A glutamate on a helix of the target, a response regulator transcription factor from Gammaproteobacteria, sat where the framework, CDR1 and CDR3 of the starting nanobody (VHH) came together. All structures and outcomes described here were predicted by computation, and none was measured.

Target sequence: MNRILVVEDDPEISEPLLRLLEANNFQVLHCFSGEQVFPAIAQFKPSLILLDIVLPVIDGLQICQDVRLNSDIPIIIMSAKASYSDRLDGFKMGADDFVCKPFSMSELVLRINSVMKRSKSRIS

Starting nanobody: QVQLQESGGGLVQAGGSLRLSCAASRSISDIEGINWYRQPPGMQRELVATILRSGTTKYADSVKGRFTISRDRARNTVYLQMNSLKPEDTGVYYCNANLPNPRRRGLDSYWGQGTQVTVSS

In silico complex, binder last:
Amino acid sequence: MNRILVVEDDPEISEPLLRLLEANNFQVLHCFSGEQVFPAIAQFKPSLILLDIVLPVIDGLQICQDVRLNSDIPIIIMSAKASYSDRLDGFKMGADDFVCKPFSMSELVLRINSVMKRSKSRIS
Amino acid sequence: QVQLQESGGGLVQAGGSLRLSCAASRSISDIEGINWYRQPPGMQRELVATILRSGTTKYADSVKGRFTISRDRARNTVYLQMNSLKPEDTGVYYCNANLPNPRRRGLDSYWGQGTQVTVSS
């Protein structure tokens, strides 16, 4: 079973996203703030992290870097900031993909599956 | 719910040591992770150290080898031993606890009020 950790503080985004992922047979855990991420990883052991970089308290790019230094769990960044430099910063911090808001839910599921497939090929 | 109370901050000269304490209002055995964060003057809050329920610890690169996070389950307290302090360690240090919330498929996050650490040269 594929477990998705969703890190998103805006309930208008997170609530429908969690429902969509569950409808696509993913198990989900939700964090609304970056300080929850490492405890959530330990508890939930996710197969992939969906990470909004604009979060309260703690910089999402810093979270991305910290996760990558300690694991190879795939990370997809979700961001309303879509500039070349924003995407470059995300990949520099170790993200596996970057999705601009607003995004279609169909697109997101395809990107999740693609990233997980690439991750398994490289690591397993 | 948990209330967190930090103590042990203060003024210290470079090269000195401080021990911060974070007392929790309930058993820390139920907490998924306890973090120390710091906020340097004019900067964003940054992770310093983590202790997970398993006992696994993690540290920011800037403090590795100098800081040690530990816990005392009997006293429901988490400690941050800070050795070889530098002026760049100056900031407000916050304790943070994360508890499961099964109603929401997530975690709840609780913060202390912070304790000031000032390292003079």

Numbering runs sequentially along each chain and follows no antibody scheme. The glutamate was target E35, and its helix also presented Q36, F38, P39, A40, A42 and Q43, beside a strand carrying L29, H30 and C31. A script chose the edits and applied them to the parent, meaning the best design up to that point.

## Mutant 1: positions 106 and 107

With G to A at position 106 and L to M at position 107, both in CDR3, the modelled interface improved. Glycine had only grazed target L29 and H30, whereas alanine rested against H30. Methionine kept leucine's packing on target Q36, P39 and A40 and its backbone hydrogen bond to Q36. It also reached L29 and C31 and formed a backbone-to-backbone hydrogen bond with H30. Elsewhere, binder E32 gained contact with target P39, and binder P100 with target Q43.

A longer, unbranched side chain may bridge helix and strand more easily, but neither edit was tested alone. Both were carried forward.

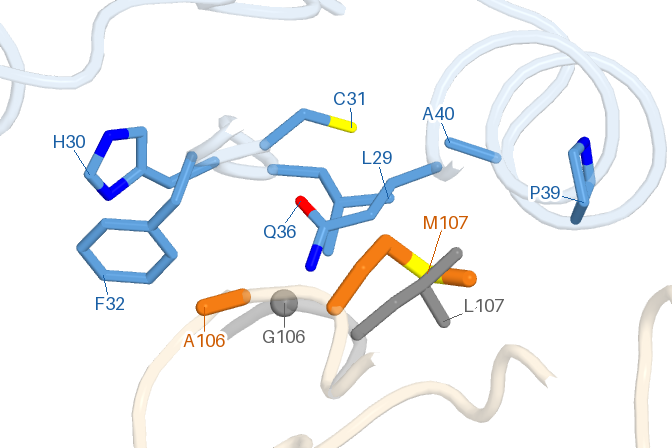
G to A at position 106 and L to M at position 107, with old side chains gray, new ones orange, and target residues including L29, H30, Q36 and P39 blue. In every panel, a dashed line is a polar contact in that particular model; the text follows the consensus of the predictions, so the two can differ.

## Mutant 2: positions 32 and 109

E to D at position 32 in CDR1, paired with S to L at position 109 in CDR3, had a strongly negative predicted effect. In the parent, binder E32 lay against target P39 and Q43, while binder S109 hydrogen-bonded to target E35 and packed against E35 and Q36. The mutant could not be placed confidently on the target. Aspartate has less reach and leucine has no hydroxyl, so either edit could have contributed. The parent was kept.

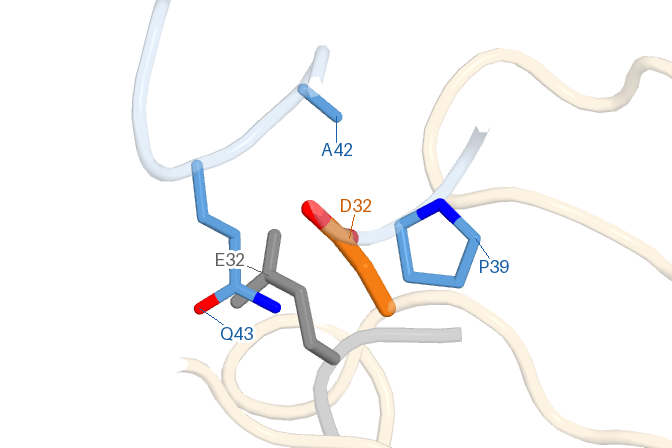
E to D at position 32, with target P39, A42 and Q43.

## Mutant 3: position 106

A to F at position 106 underperformed in silico and was dropped. Phenylalanine retained alanine's contact with target H30 and added one with F32. The contacts do not explain the decline, although fitting a bulky ring here may have strained the loop.

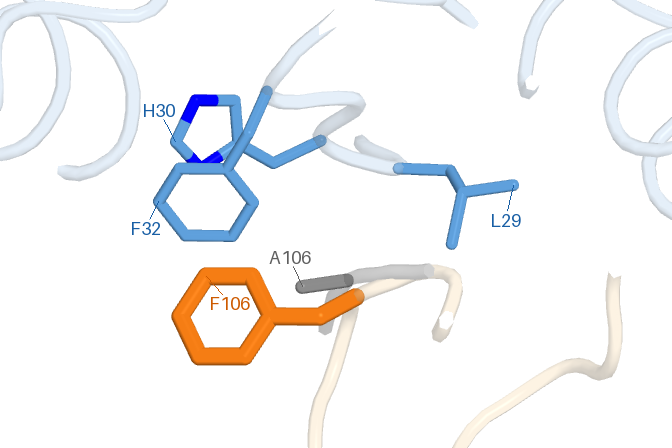
A to F at position 106, with target L29, H30 and F32.

## Mutant 4: position 100

The predicted effect of P to Y at position 100, in CDR3, was positive. Proline had packed only against target Q43, and tyrosine kept that contact while extending to L29. The ring plausibly helped by covering nonpolar surface between helix and strand. Binder R105 lost its packing against target E22, though their salt bridge remained. This mutant became the parent.

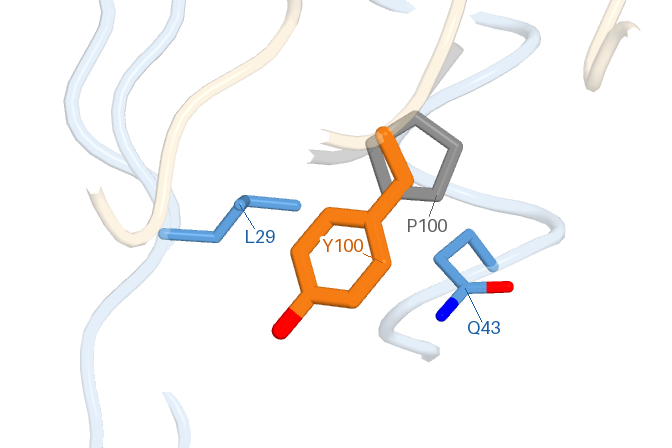
P to Y at position 100, with target L29 and Q43.

## Mutant 5: position 105

R to S at position 105, in CDR3, left the modelled interface about as good as before. Arginine had made a salt bridge with target E22 and a main-chain hydrogen bond with the backbone of H30. Serine kept only the hydrogen bond. The charge pair therefore seemed to add little, as is common when water competes for a salt bridge. The parent kept R105.

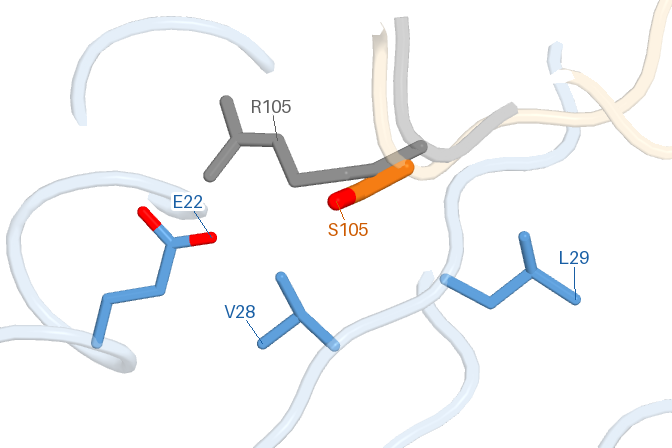
R to S at position 105, with target E22, V28 and L29.

## Mutant 6: position 109

After S to N at position 109, the modelled interface deteriorated sharply. Serine had nestled against target E35 and Q36 and hydrogen-bonded to E35, but the asparagine mutant yielded no reliable arrangement of the complex. An amide can also donate hydrogen bonds, so polarity alone was apparently not enough, and size or geometry probably mattered. The edit was discarded.

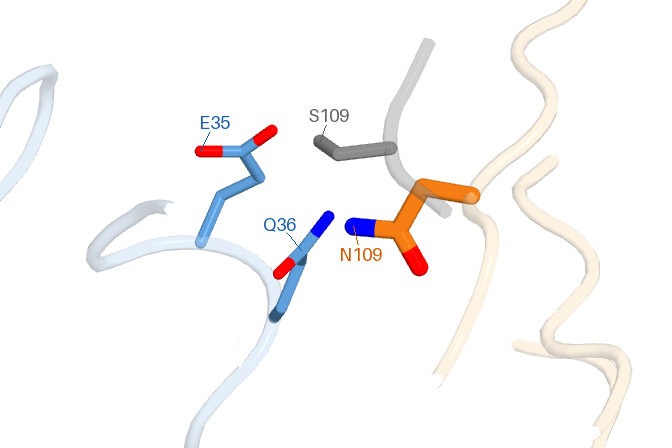
S to N at position 109, with target E35 and Q36.

## Mutant 7: position 109

S to Q at position 109 underperformed by a wide margin in silico. Glutamine only brushed target S33, E35 and Q36, without serine's hydrogen bond. Binder N35 and N98 lost their hydrogen bonds to the backbone of target E35, and framework W111 lost its packing there. New contacts, from binder L47 to target I58 and binder R105 to target E22, did not compensate. The longer side chain may have pushed its neighbours away from the glutamate. Serine stayed.

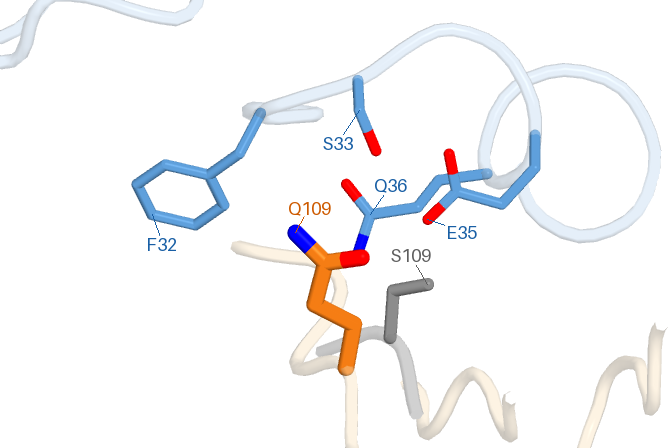
S to Q at position 109, with target F32, S33, E35 and Q36.

## Mutant 8: position 96

For N to S at position 96, in CDR3, the predicted effect was negative. Asparagine had packed against target E35, which the shorter serine hardly reached. Binder N35 and N98 lost their hydrogen bonds to the E35 backbone, and N98 came away from target Q36, although binder S109 gained a hydrogen bond to Q36. This suggested that N96 helped seat the surrounding residues on the helix, and the parent retained it.

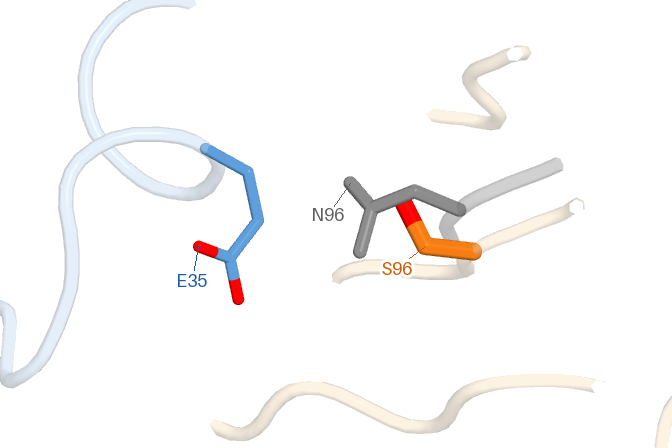
N to S at position 96, with target E35.

## Mutant 9: position 100

Y to F at position 100 performed on a par with the parent in silico. Phenylalanine lay against target L29 and Q43 just as tyrosine had. The two differ only by a hydroxyl, so the ring was probably the useful part. Y100 stayed in place.

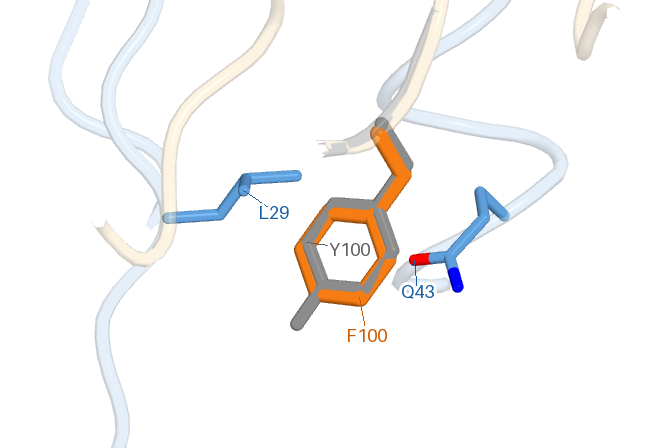
Y to F at position 100, with target L29 and Q43.

## Mutant 10: position 106

The predicted effect of A to N at position 106 was neutral. In this parent, alanine contacted both target H30 and F32, and asparagine did the same without adding a hydrogen bond. The position seemed to have room for a modest polar group but no particular use for it, and alanine was kept.

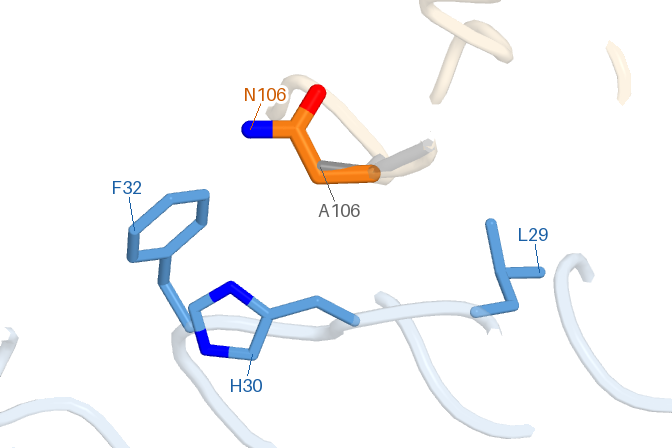
A to N at position 106, with target L29, H30 and F32.

## Mutant 11: position 109

S to A at position 109 made the modelled interface deteriorate severely. Alanine still touched target Q36 but lost both the hydrogen bond and the packing with E35. Binder N35 also lost its bond to that residue's backbone. Because alanine is smaller than serine, crowding was an unlikely cause, which pointed to the missing hydroxyl. The parent was unchanged.

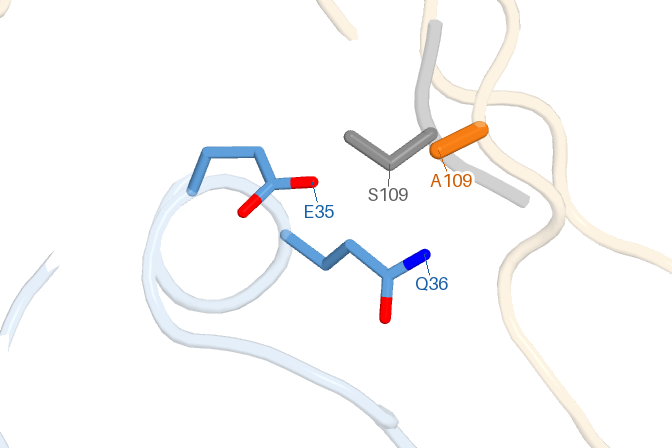
S to A at position 109, with target E35 and Q36.

## Mutant 12: positions 35 and 108

A mutant combining N to S at position 35 in CDR1 with D to E at position 108 in CDR3 outperformed the parent in silico. Binder N35 had hydrogen-bonded to the backbone of target E35, whereas serine made no consistent contact with the target. At position 108, both acidic side chains merely skimmed target Q36. These contacts do not account for the gain, and it cannot be assigned to either edit, but the N35 bond was evidently dispensable in this combination. Both edits entered the parent.

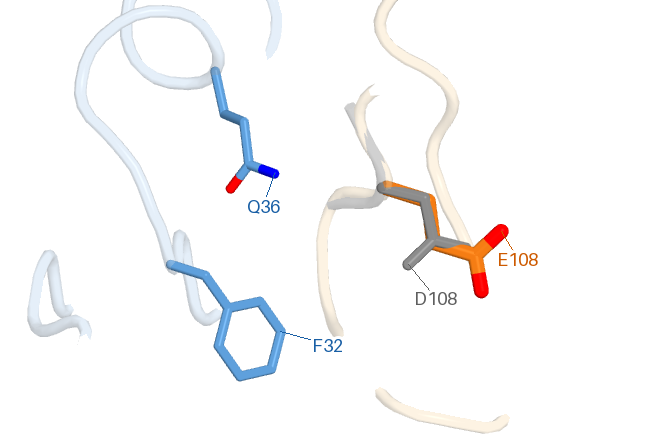
D to E at position 108, with target F32 and Q36.

## Mutant 13: positions 98 and 106

Together, N to M at position 98 and A to T at position 106 had a large negative predicted effect. Binder N98, in CDR3, had hydrogen-bonded to the backbone of target E35 and packed against E35, Q36 and P39, while binder A106 met target H30 and F32. No dependable binding geometry emerged for the mutant. Methionine cannot replace the amide's hydrogen bonding, and branched threonine might have constrained the loop, but their effects were not separated. Neither was kept.

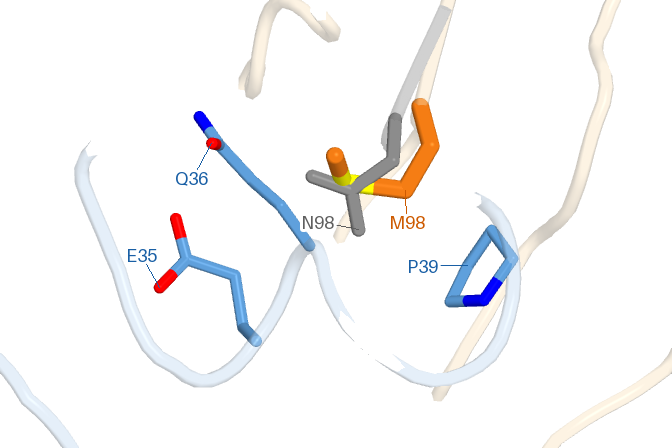
N to M at position 98, with target E35, Q36 and P39.

## Mutant 14: positions 106 and 107

A to S at position 106 with M to R at position 107 underperformed heavily in silico. The mutant's placement was too uncertain to assign contacts. In the parent, alanine had rested on target H30 and F32, and methionine had lain among target L29, C31, Q36, P39 and A40. Burying a charge in that largely nonpolar patch is a plausible cause, although the serine may also have played a part. Both edits were dropped.

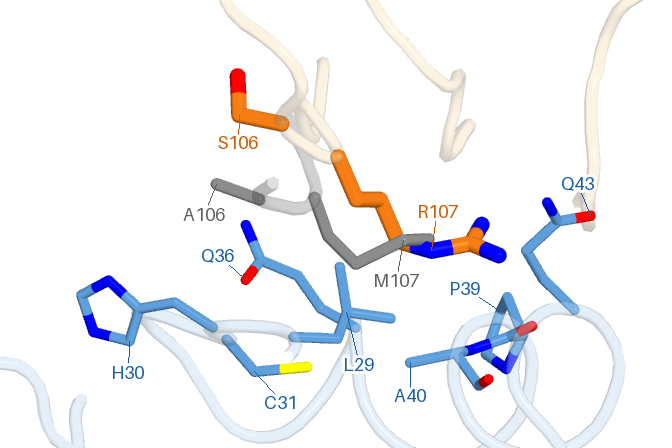
A to S at position 106 and M to R at position 107, laid onto the parent's pose, with target residues including L29, H30, C31, P39 and A40.

## Mutant 15: positions 96 and 108

With N to H at position 96 and E to H at position 108, the modelled interface deteriorated greatly. Binder H96 still packed against target E35, and binder H108 made only glancing contact with target F32 and Q36, much as glutamate had with Q36. Binder S109 traded its packing on Q36 for a hydrogen bond. Such small shifts leave the size of the loss unexplained. The parent stood.

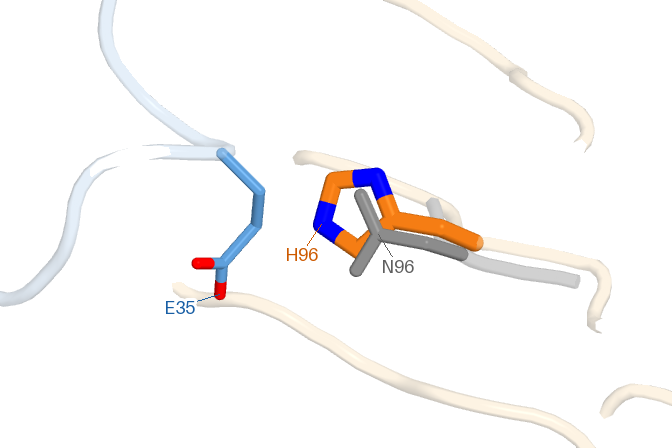
N to H at position 96, with target E35.

## Mutant 16: positions 104 and 109

R to K at position 104 plus S to A at position 109, both in CDR3, gave a strongly negative predicted effect. Arginine had scarcely reached target F32, and lysine found no stable partner. Alanine packed against both target E35 and Q36 this time, but lacked serine's hydrogen bond. Since the alanine edit alone had been very damaging in mutant 11, it was the likelier cause. Neither edit was adopted.

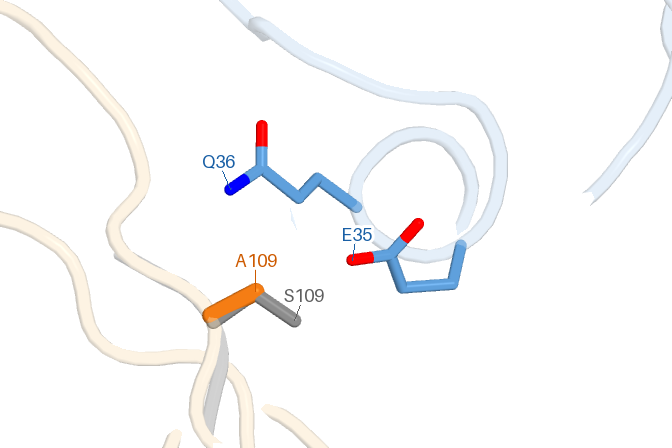
S to A at position 109, with target E35 and Q36.

## The resulting design

The best design overall was mutant 12, which far outperformed the starting nanobody in silico and had a confidently predicted interface. It carried N to S at position 35, P to Y at position 100, G to A at position 106, L to M at position 107 and D to E at position 108.

Final sequence: QVQLQESGGGLVQAGGSLRLSCAASRSISDIEGISWYRQPPGMQRELVATILRSGTTKYADSVKGRFTISRDRARNTVYLQMNSLKPEDTGVYYCNANLYNPRRRAMESYWGQGTQVTVSS

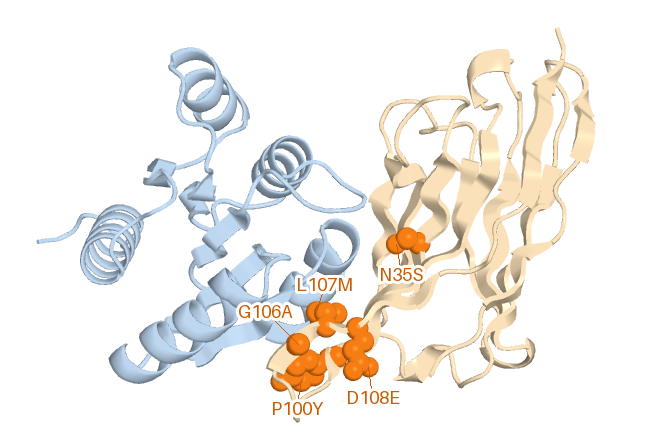
The whole final complex, with the target pale blue, the binder pale orange, and side chains that differ from the start as orange spheres.

## What the target wants from a binder

The predictions favored compact polar side chains around target E35. The clearest preference was for serine at binder position 109, where alanine, asparagine and glutamine each did far worse as single edits. Asparagine was preferred at position 96 and, on the weaker evidence of a paired edit, at position 98. Framework Y37 and W111 also packed against the glutamate but were never varied.

Between the target's helix and strand, the predictions favored nonpolar coverage: an aromatic ring at binder position 100, either tyrosine or phenylalanine, and methionine at 107 alongside a small residue at 106, either alanine or asparagine. The binder backbone at 105 and 107 hydrogen-bonded to target H30, while the salt bridge to target E22 appeared optional. Serine at binder position 35 and glutamate at 108 were favored as a pair, for no evident structural reason.

The changes to avoid, by these predictions, were removing the hydroxyl or adding bulk at binder position 109, shortening the side chain at 96, and placing a large ring at 106. Paired edits also cast suspicion on a charge at 107, a nonpolar residue at 98, and histidines at 96 and 108.